The target was the sulfurtransferase TusB.

Target sequence: MMNKSLYLLQSSFSATPAALEKLAQVYGPEDSVVLMGESVLQFQQPFLQRLDRIYVLDTDAEILAGQTSEHMQIISYAEFADLCLNYSRCIRLN

Starting antibody Fv, numbered sequentially along each chain: VH: QVQLVQSGAEVKKPGASVKVSCKASGYTITDYAINWMRQAPGQGLEWMGWIYLQIGKITYADKFQGRVTFTLDTSISTAYMELSRLRSDDTAVYYCARENYLTGALQYWGQGTLVTVSS VL: DVVMTQSPLSLPVTLGQPASISCRSSQSLLELYGYNYLHWYLQKPGQSPQLLIYLASNRASGVPDRFSGSGSGTDFTLKISRVEAEDVGVYYCMQEIKSRSTFGQGTKLEIK

Folding the sequences together gives this model.
């Protein structure tokens, strides 16, 4: 397994831009990100839009009121657990 | 300070290819998307696509898909745009620009490279 | 396929007078709880474009406060409260949604 990280982004709406700045500085080609809590409301932020895929928990996706994007994958807690097993580490950002 | 310095003007014949360079200084070139634009004489700006090596992704505007290739040489901090099968309406000034990843705005621009395609 | 339409395409202005440039998008640039991804650039004669306004209303670093941007969704405006000689050039709006960008046609501002 290559050294790849799963980033967990859970910040308030107003704090999410700063967390995304940190993510953009550390994100690598094999990495992935899961948006949680109010951070999901910024799923269309340019950095996130450039990624092939972003993950959102189904319980958090409710606040999007049906808004989605092609690269968003809504996952269950079970799918989240499986996702975590595919990465060398899981790192919470802000 | 962030700077983008492009290669000099080129004259090409129809059917040839051109490779424009964009040397970055003041930051690590892989850390931001580099966008490419062109501007035909007396015309507006036209977006051609971007390359973002840190996330491993390249995007081309539909009009240029199949004719344009973006590459980076990280050892010399240089981005390249290669346009093939040139025709007279490819005559333009070509620009590279670095975007801000939080806003998508094109904050830093190269000085431009004139490419003239004539028989 | 987002089309950006600028008006007017040519804008002669008297020094010291206000100027206003419209930019309309064929699709909304406003996200549900996000920003309007619309930027403004000025290309002075013989120069590369330079960023003026980002995210519809925020002035870029070093841009004088006589420049302001407004609007939301599909209709955007750049205003210059008092035109100065150094403001001559071509103004472009640019959208960026779904990681793809489109420029307006440009508005040429000249001193009459």
């Amino acid at each position: 397994m290559m050294n790849k990280s799963l980033y967990l982004l859970q910040s308030s709406f107003s704090a999410t831009p700063a967390a995304l700045e940190k993510l953009a500085q550390v994100y690598g080609p094999e990495d992935s990100v899961v948006l949680m809590g109010e951070s999901v409301l910024q799923f269309q932020q340019p950095f996130l839009q450039r990624l092939d895929r972003i993950y959102v928990l189904d319980t958090d996706a409710e606040i999007l009121a049906g808004q989605t994007s092609e690269h968003m994958q809504i996952i269950s807690y079970a799918e989240f657990a499986d996702l975590c097993l595919n990465y060398s580490r899981c790192i919470r950002l802000n | 300070q962030v700077q983008l310095v492009q290669s000099g003007a080129e004259v090409k014949k129809p059917g040839a290819s051109v490779k424009v360079s964009c040397k970055a200084s003041g930051y690590t070139i892989t850390d931001y998307a580099i966008n490419w634009m062109r501007q035909a004489p007396g015309q507006g700006l036209e977006w051609m696509g971007w390359i973002y090596l840190q996330i491993g992704k390249i995007t081309y505007a539909d009009k240029f898909q199949g004719r344009v290739t973006f590459t980076l040489d990280t050892s010399i901090s240089t981005a390249y745009m290669e346009l093939s099968r040139l025709r007279s309406d490819d005559t333009a000034v070509y620009y590279c620009a670095r975007e801000n990843y939080l806003t998508g705005a094109l904050q830093y621009w190269g000085q431009g490279t004139l490419v003239t395609v004539s028989s | 396929d987002v089309v950006m339409t600028q008006s007017p395409l040519s804008l002669p202005v008297t020094l010291g007078q206000p100027a206003s440039i419209s930019c309309r998008s064929s699709q909304s640039l406003l996200e549900l709880y996000g920003y309007n991804y619309l930027h403004w650039y000025l290309q002075k004669p013989g120069q590369s474009p330079q960023l003026l306004i980002y995210l519809a209303s925020n002035r870029a670093s070093g841009v004088p406060d006589r420049f302001s941007g407004s609007g939301s969704g599909t209709d955007f405006t750049l205003k210059i409260s008092r035109v100065e000689a150094e403001d001559v050039g071509v103004y472009y709006c640019m959208q960026e949604i779904k990681s793809r960008s489109t420029f307006g046609q440009g508005t040429k501002l000249e001193i009459k």

Every structure and binding outcome described here was computed rather than measured.

## Step 1: light Glu31 to Gln

Changing light Glu31 to Gln was predicted to leave binding unchanged. Either side chain at this CDR-L1 position lay against target Gln44 and hydrogen-bonded to it, suggesting that the contact needed no charge. The starting design remained the incumbent.

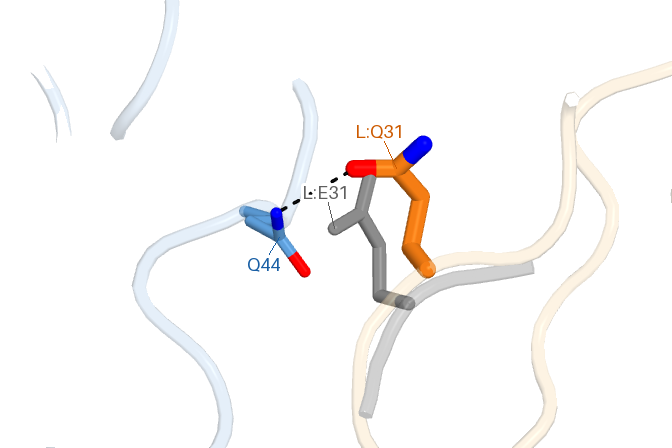
Light Glu31 to Gln beside target Gln44, with the old side chain gray, the new one orange and the target blue. Here and below, any dashes link polar atoms that lie close in one sampled model; the discussion ignores those that don't recur across predictions.

## Step 2: light Tyr37 to Gln

I judged light Tyr37 to Gln neutral for predicted binding, and it was not kept. The CDR-L1 tyrosine had rested on target Pro46, whereas glutamine only grazed Gln44, Pro46 and Gln49. Elsewhere, heavy Leu102 lost its contact with target Leu20, while light Ser99 gained a possibly compensating hydrogen bond to target Arg50.

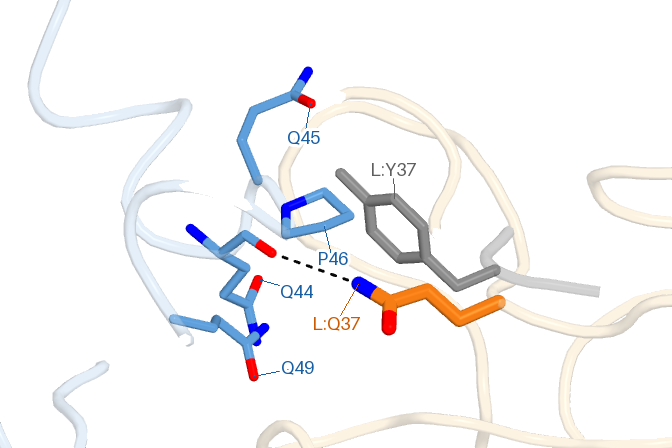
Light Tyr37 to Gln, with target Gln44, Gln45, Pro46 and Gln49.

## Step 3: light Ser99 to Ala

For modelled binding, light Ser99 to Ala was inconsequential, and the incumbent stood. This CDR-L3 serine had hydrogen-bonded to the backbone of target Gln49 and Arg50. Alanine kept only the packing against Arg50, so the hydroxyl appeared dispensable.

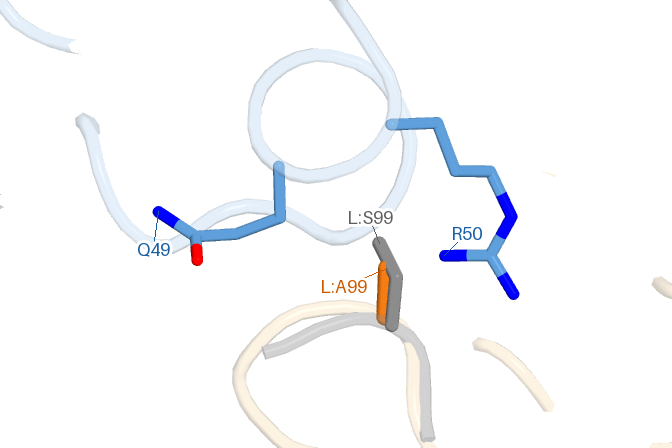
Light Ser99 to Ala, with target Gln49 and Arg50.

## Step 4: heavy Leu102 to Tyr

The heavy Leu102 to Tyr variant was predicted to engage the target about as strongly as the incumbent did. In CDR-H3, leucine had contacted target Leu20 and Glu21 and hydrogen-bonded through its backbone to Gln45. Tyrosine lay against target Pro17, Leu20 and Gln45 and hydrogen-bonded to Gln42, while heavy Tyr101 also reached Leu20. These contacts seemed an even trade, and leucine stayed.

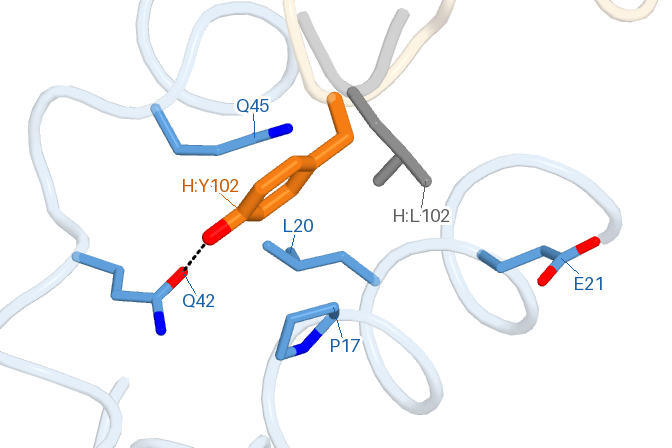
Heavy Leu102 to Tyr, with target Pro17, Leu20, Glu21, Gln42 and Gln45.

## Step 5: heavy Glu99 to Asp

The heavy Glu99 to Asp variant probably bound better, according to the prediction, and became the incumbent. Both acids formed a salt bridge from CDR-H3 to target Arg50, so the contacts alone did not explain the gain. The shorter aspartate may have held the arginine at a smaller cost in flexibility.

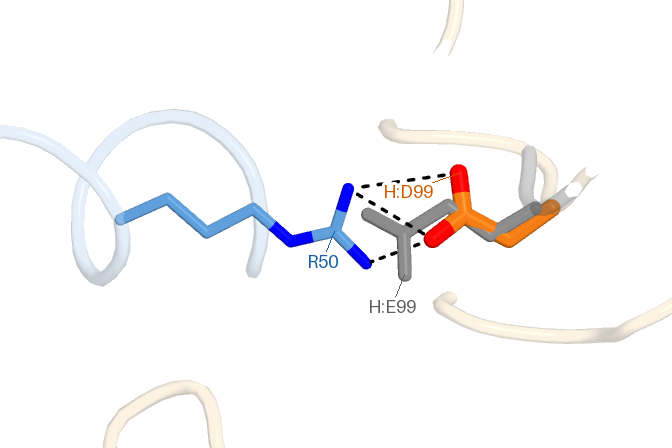
Heavy Glu99 to Asp, with target Arg50.

## Step 6: light Tyr33 to Asn

When the binder took on light Tyr33 to Asn, the result was an improvement in predicted binding, and the substitution was carried forward. The CDR-L1 tyrosine had leaned on target Phe13 and Leu41. Asparagine kept Phe13 and both packed against and hydrogen-bonded to Gln42, while light Leu32 picked up target Leu41. A compact amide plausibly suited this partly polar surface better than a ring.

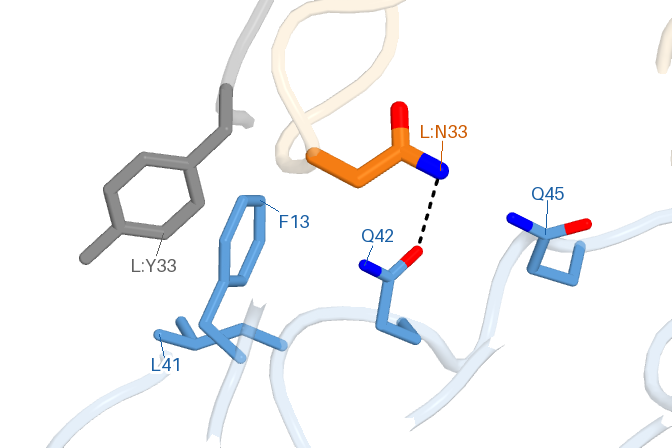
Light Tyr33 to Asn, with target Phe13, Leu41, Gln42 and Gln45.

## Step 7: light Glu96 to Trp

I counted light Glu96 to Trp as neutral for computed binding, and glutamate was retained. The substitution exchanged a CDR-L3 salt bridge to target Arg50 for packing against Pro46, Gln49 and Arg50. The broad indole surface may have made up for the lost charge pair.

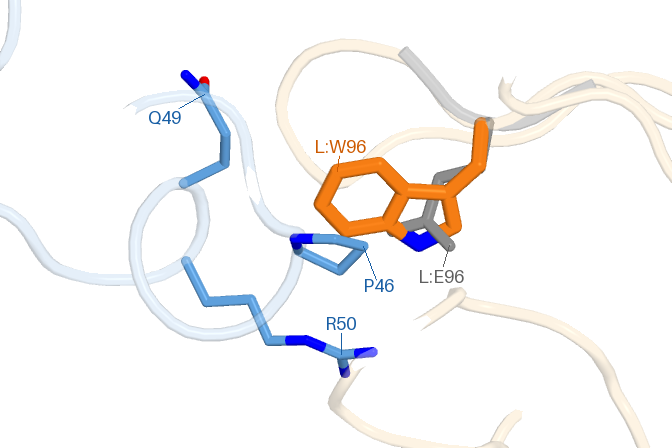
Light Glu96 to Trp, with target Pro46, Gln49 and Arg50.

## Step 8: heavy Gly56 to Leu

For predicted binding, heavy Gly56 to Leu was harmful, and it was discarded. Glycine in CDR-H2 had only brushed target Pro29. Leucine settled against that proline, but light Ser99 lost its packing against target Arg50. The added bulk may have shifted the binder, or the loop may have needed the backbone freedom of glycine.

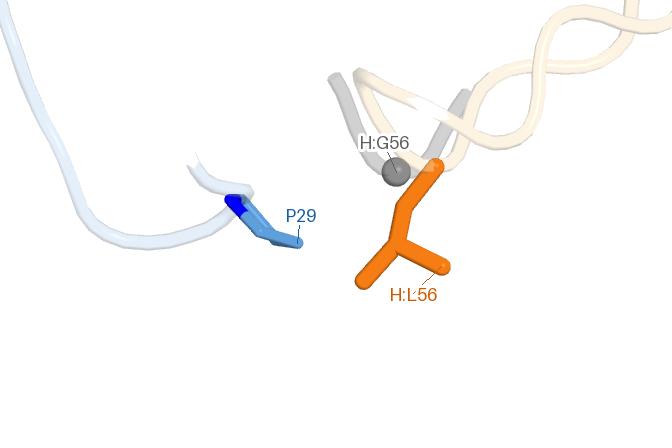
Heavy Gly56 to Leu, with target Pro29.

## Step 9: light Leu32 to Trp

The light Leu32 to Trp variant engaged the target less strongly than the incumbent in the model, and was set aside. Tryptophan preserved this CDR-L1 position's contacts with target Leu41, Leu64 and Gln67 and its backbone hydrogen bond to Gln44, and it added Phe43. The contacts therefore did not account for the decline, although the larger ring may have fitted awkwardly.

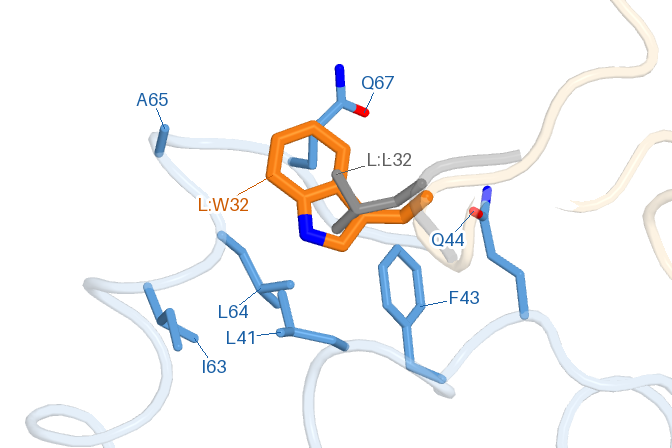
Light Leu32 to Trp, with target residues including Leu41, Phe43, Gln44, Leu64 and Gln67.

## Step 10: heavy Tyr52 to Glu and Leu102 to Tyr

The variant combining heavy Tyr52 to Glu with heavy Leu102 to Tyr was expected to bind far worse, and neither substitution was kept. Tyr52 in CDR-H2 had covered target Phe47 and Arg50, whereas glutamate found no stable partner. Heavy position 102 moved from target Leu20 to Pro17 and Gln45, and light Ser99 no longer packed against target Arg50. Because Tyr102 alone had been neutral in step 4, loss of the Tyr52 ring was the likelier cause, though it was not tested separately.

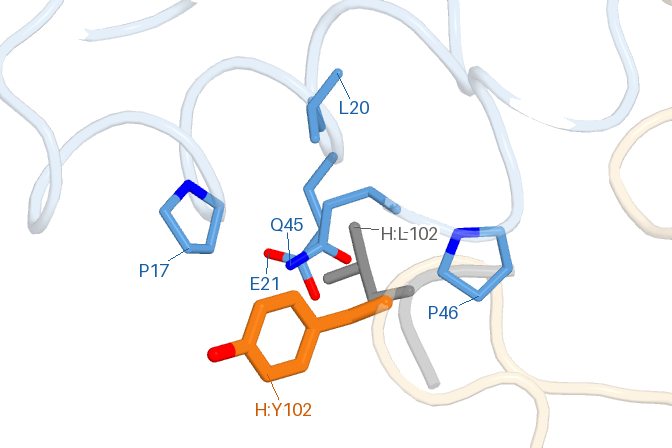
Heavy Leu102 to Tyr, with target Pro17, Leu20, Glu21, Gln45 and Pro46.

## Step 11: heavy Trp50 to Asp and Tyr52 to Asp

Giving the binder both heavy Trp50 to Asp and heavy Tyr52 to Asp resulted in a large loss of predicted binding, so the incumbent stood. Both CDR-H2 rings had lain against target Arg50, and Tyr52 against target Phe47 as well. The variant could not be placed reliably on the target. Small acids apparently could not replace aromatic packing, even beside an arginine, although the share of each substitution was unresolved.

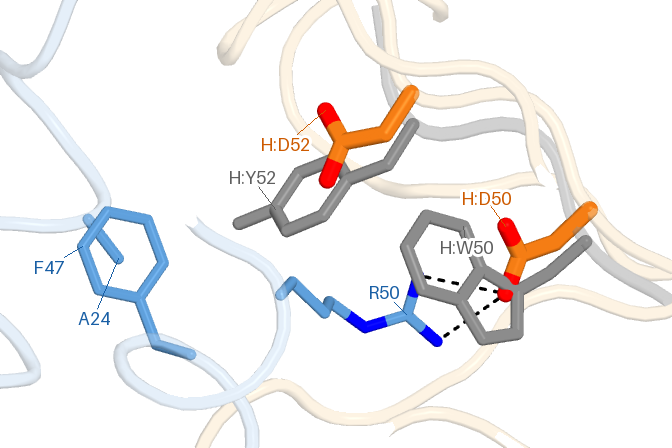
Heavy Trp50 to Asp and Tyr52 to Asp, with target Ala24, Phe47 and Arg50.

## Step 12: heavy Asp99 to Leu

I rated heavy Asp99 to Leu a severe setback for predicted binding, and aspartate stayed. Leucine, similar in shape but uncharged, could not form the salt bridge to target Arg50, and the variant's position on the target was uncertain. Together with step 5, this suggested that the site needed a carboxylate.

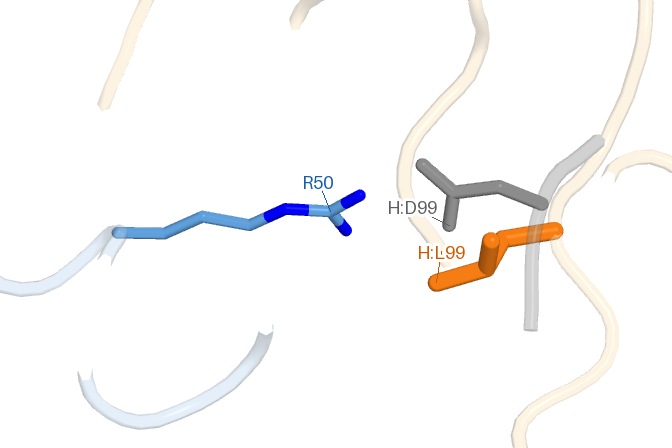
Heavy Asp99 to Leu, superimposed on the earlier design's pose, with target Arg50.

## Step 13: light Tyr37 to Thr

For computed binding, light Tyr37 to Thr made little difference and was not adopted. Threonine gave up target Pro46 without making any lasting contact of its own. Light Glu31 also lost its hydrogen bond to target Gln44, and light Leu32 its contact with target Gln67. As in step 2, the ring seemed to contribute little.

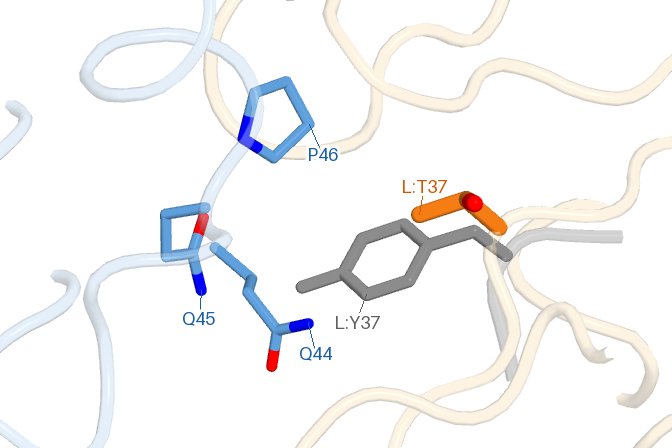
Light Tyr37 to Thr, with target Gln44, Gln45 and Pro46.

## Step 14: light Glu31 to Gln and Ser99 to Ala

The variant carrying light Glu31 to Gln and light Ser99 to Ala was predicted to engage the target more strongly than the incumbent, and replaced it. Gln31 preserved the packing and hydrogen bond with target Gln44. Ala99 stayed against target Arg50 but gave up the hydrogen bonds to the target backbone. Each substitution had been neutral alone in the starting design, so the gain may have depended on their pairing or on the intervening changes. The contacts did not explain it.

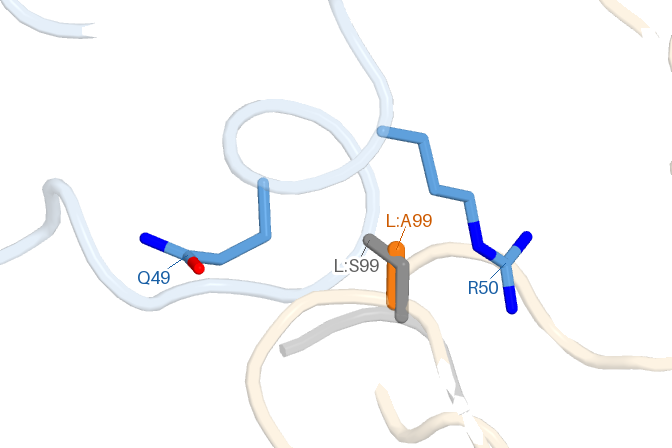
Light Ser99 to Ala, with target Gln49 and Arg50.

## Step 15: heavy Leu102 to Ser

The heavy Leu102 to Ser variant probably bound about equally well, as modelled, and leucine was retained. Leucine had rested on target Leu20 and Glu21, whereas serine only skimmed Glu21, Gln45 and Pro46. With tyrosine also tolerated in step 4, this side chain appeared to bear little of the interface.

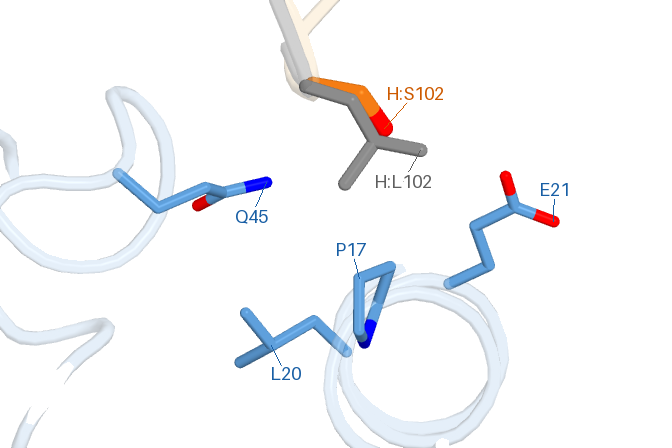
Heavy Leu102 to Ser, with target Pro17, Leu20, Glu21 and Gln45.

## The final design and the preferences of TusB

The best design was that of step 14, which combined heavy Glu99 to Asp with light Glu31 to Gln, Tyr33 to Asn and Ser99 to Ala. It ranked far above the start in predicted binding, and its interface was modelled with confidence.

Final sequence: VH: QVQLVQSGAEVKKPGASVKVSCKASGYTITDYAINWMRQAPGQGLEWMGWIYLQIGKITYADKFQGRVTFTLDTSISTAYMELSRLRSDDTAVYYCARDNYLTGALQYWGQGTLVTVSS VL: DVVMTQSPLSLPVTLGQPASISCRSSQSLLQLNGYNYLHWYLQKPGQSPQLLIYLASNRASGVPDRFSGSGSGTDFTLKISRVEAEDVGVYYCMQEIKARSTFGQGTKLEIK

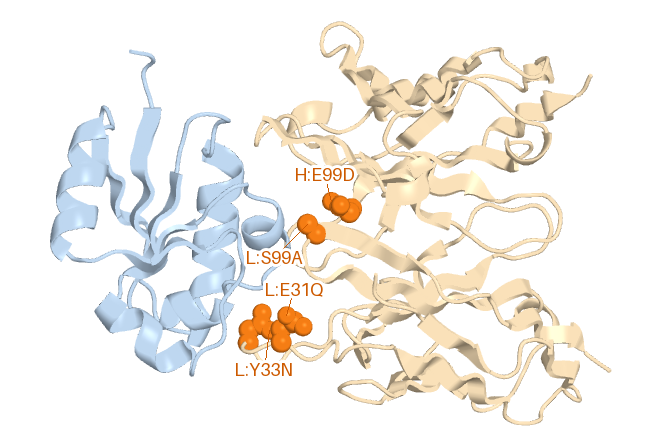
The final complex, with the target pale blue, the binder pale orange and the side chains that differ from the start as orange spheres.

The predictions favored a binder that surrounded target Arg50 with an acid at heavy 99, preferably aspartate, and aromatic rings at heavy 50 and 52, the latter also covering target Phe47. The evidence for the rings came only from paired substitutions. Nearby, heavy Gln54 hydrogen-bonded to the backbone of target Ala24, Gln25 and Tyr27, heavy Ile55 and Tyr101 lay against target Phe47, and heavy Lys57 paired with target Asp52, although these binder positions were never varied.

On the light chain, the predictions favored a small amide at 33 facing target Gln42, leucine at 32 against target Leu64, and Gln31 together with Ala99. Light 37, light 96 and heavy 102 tolerated quite different side chains. The models argued against added bulk at heavy 56 or light 32 and, most strongly, against a hydrophobic replacement for the heavy 99 carboxylate or designs with acids in place of the CDR-H2 rings.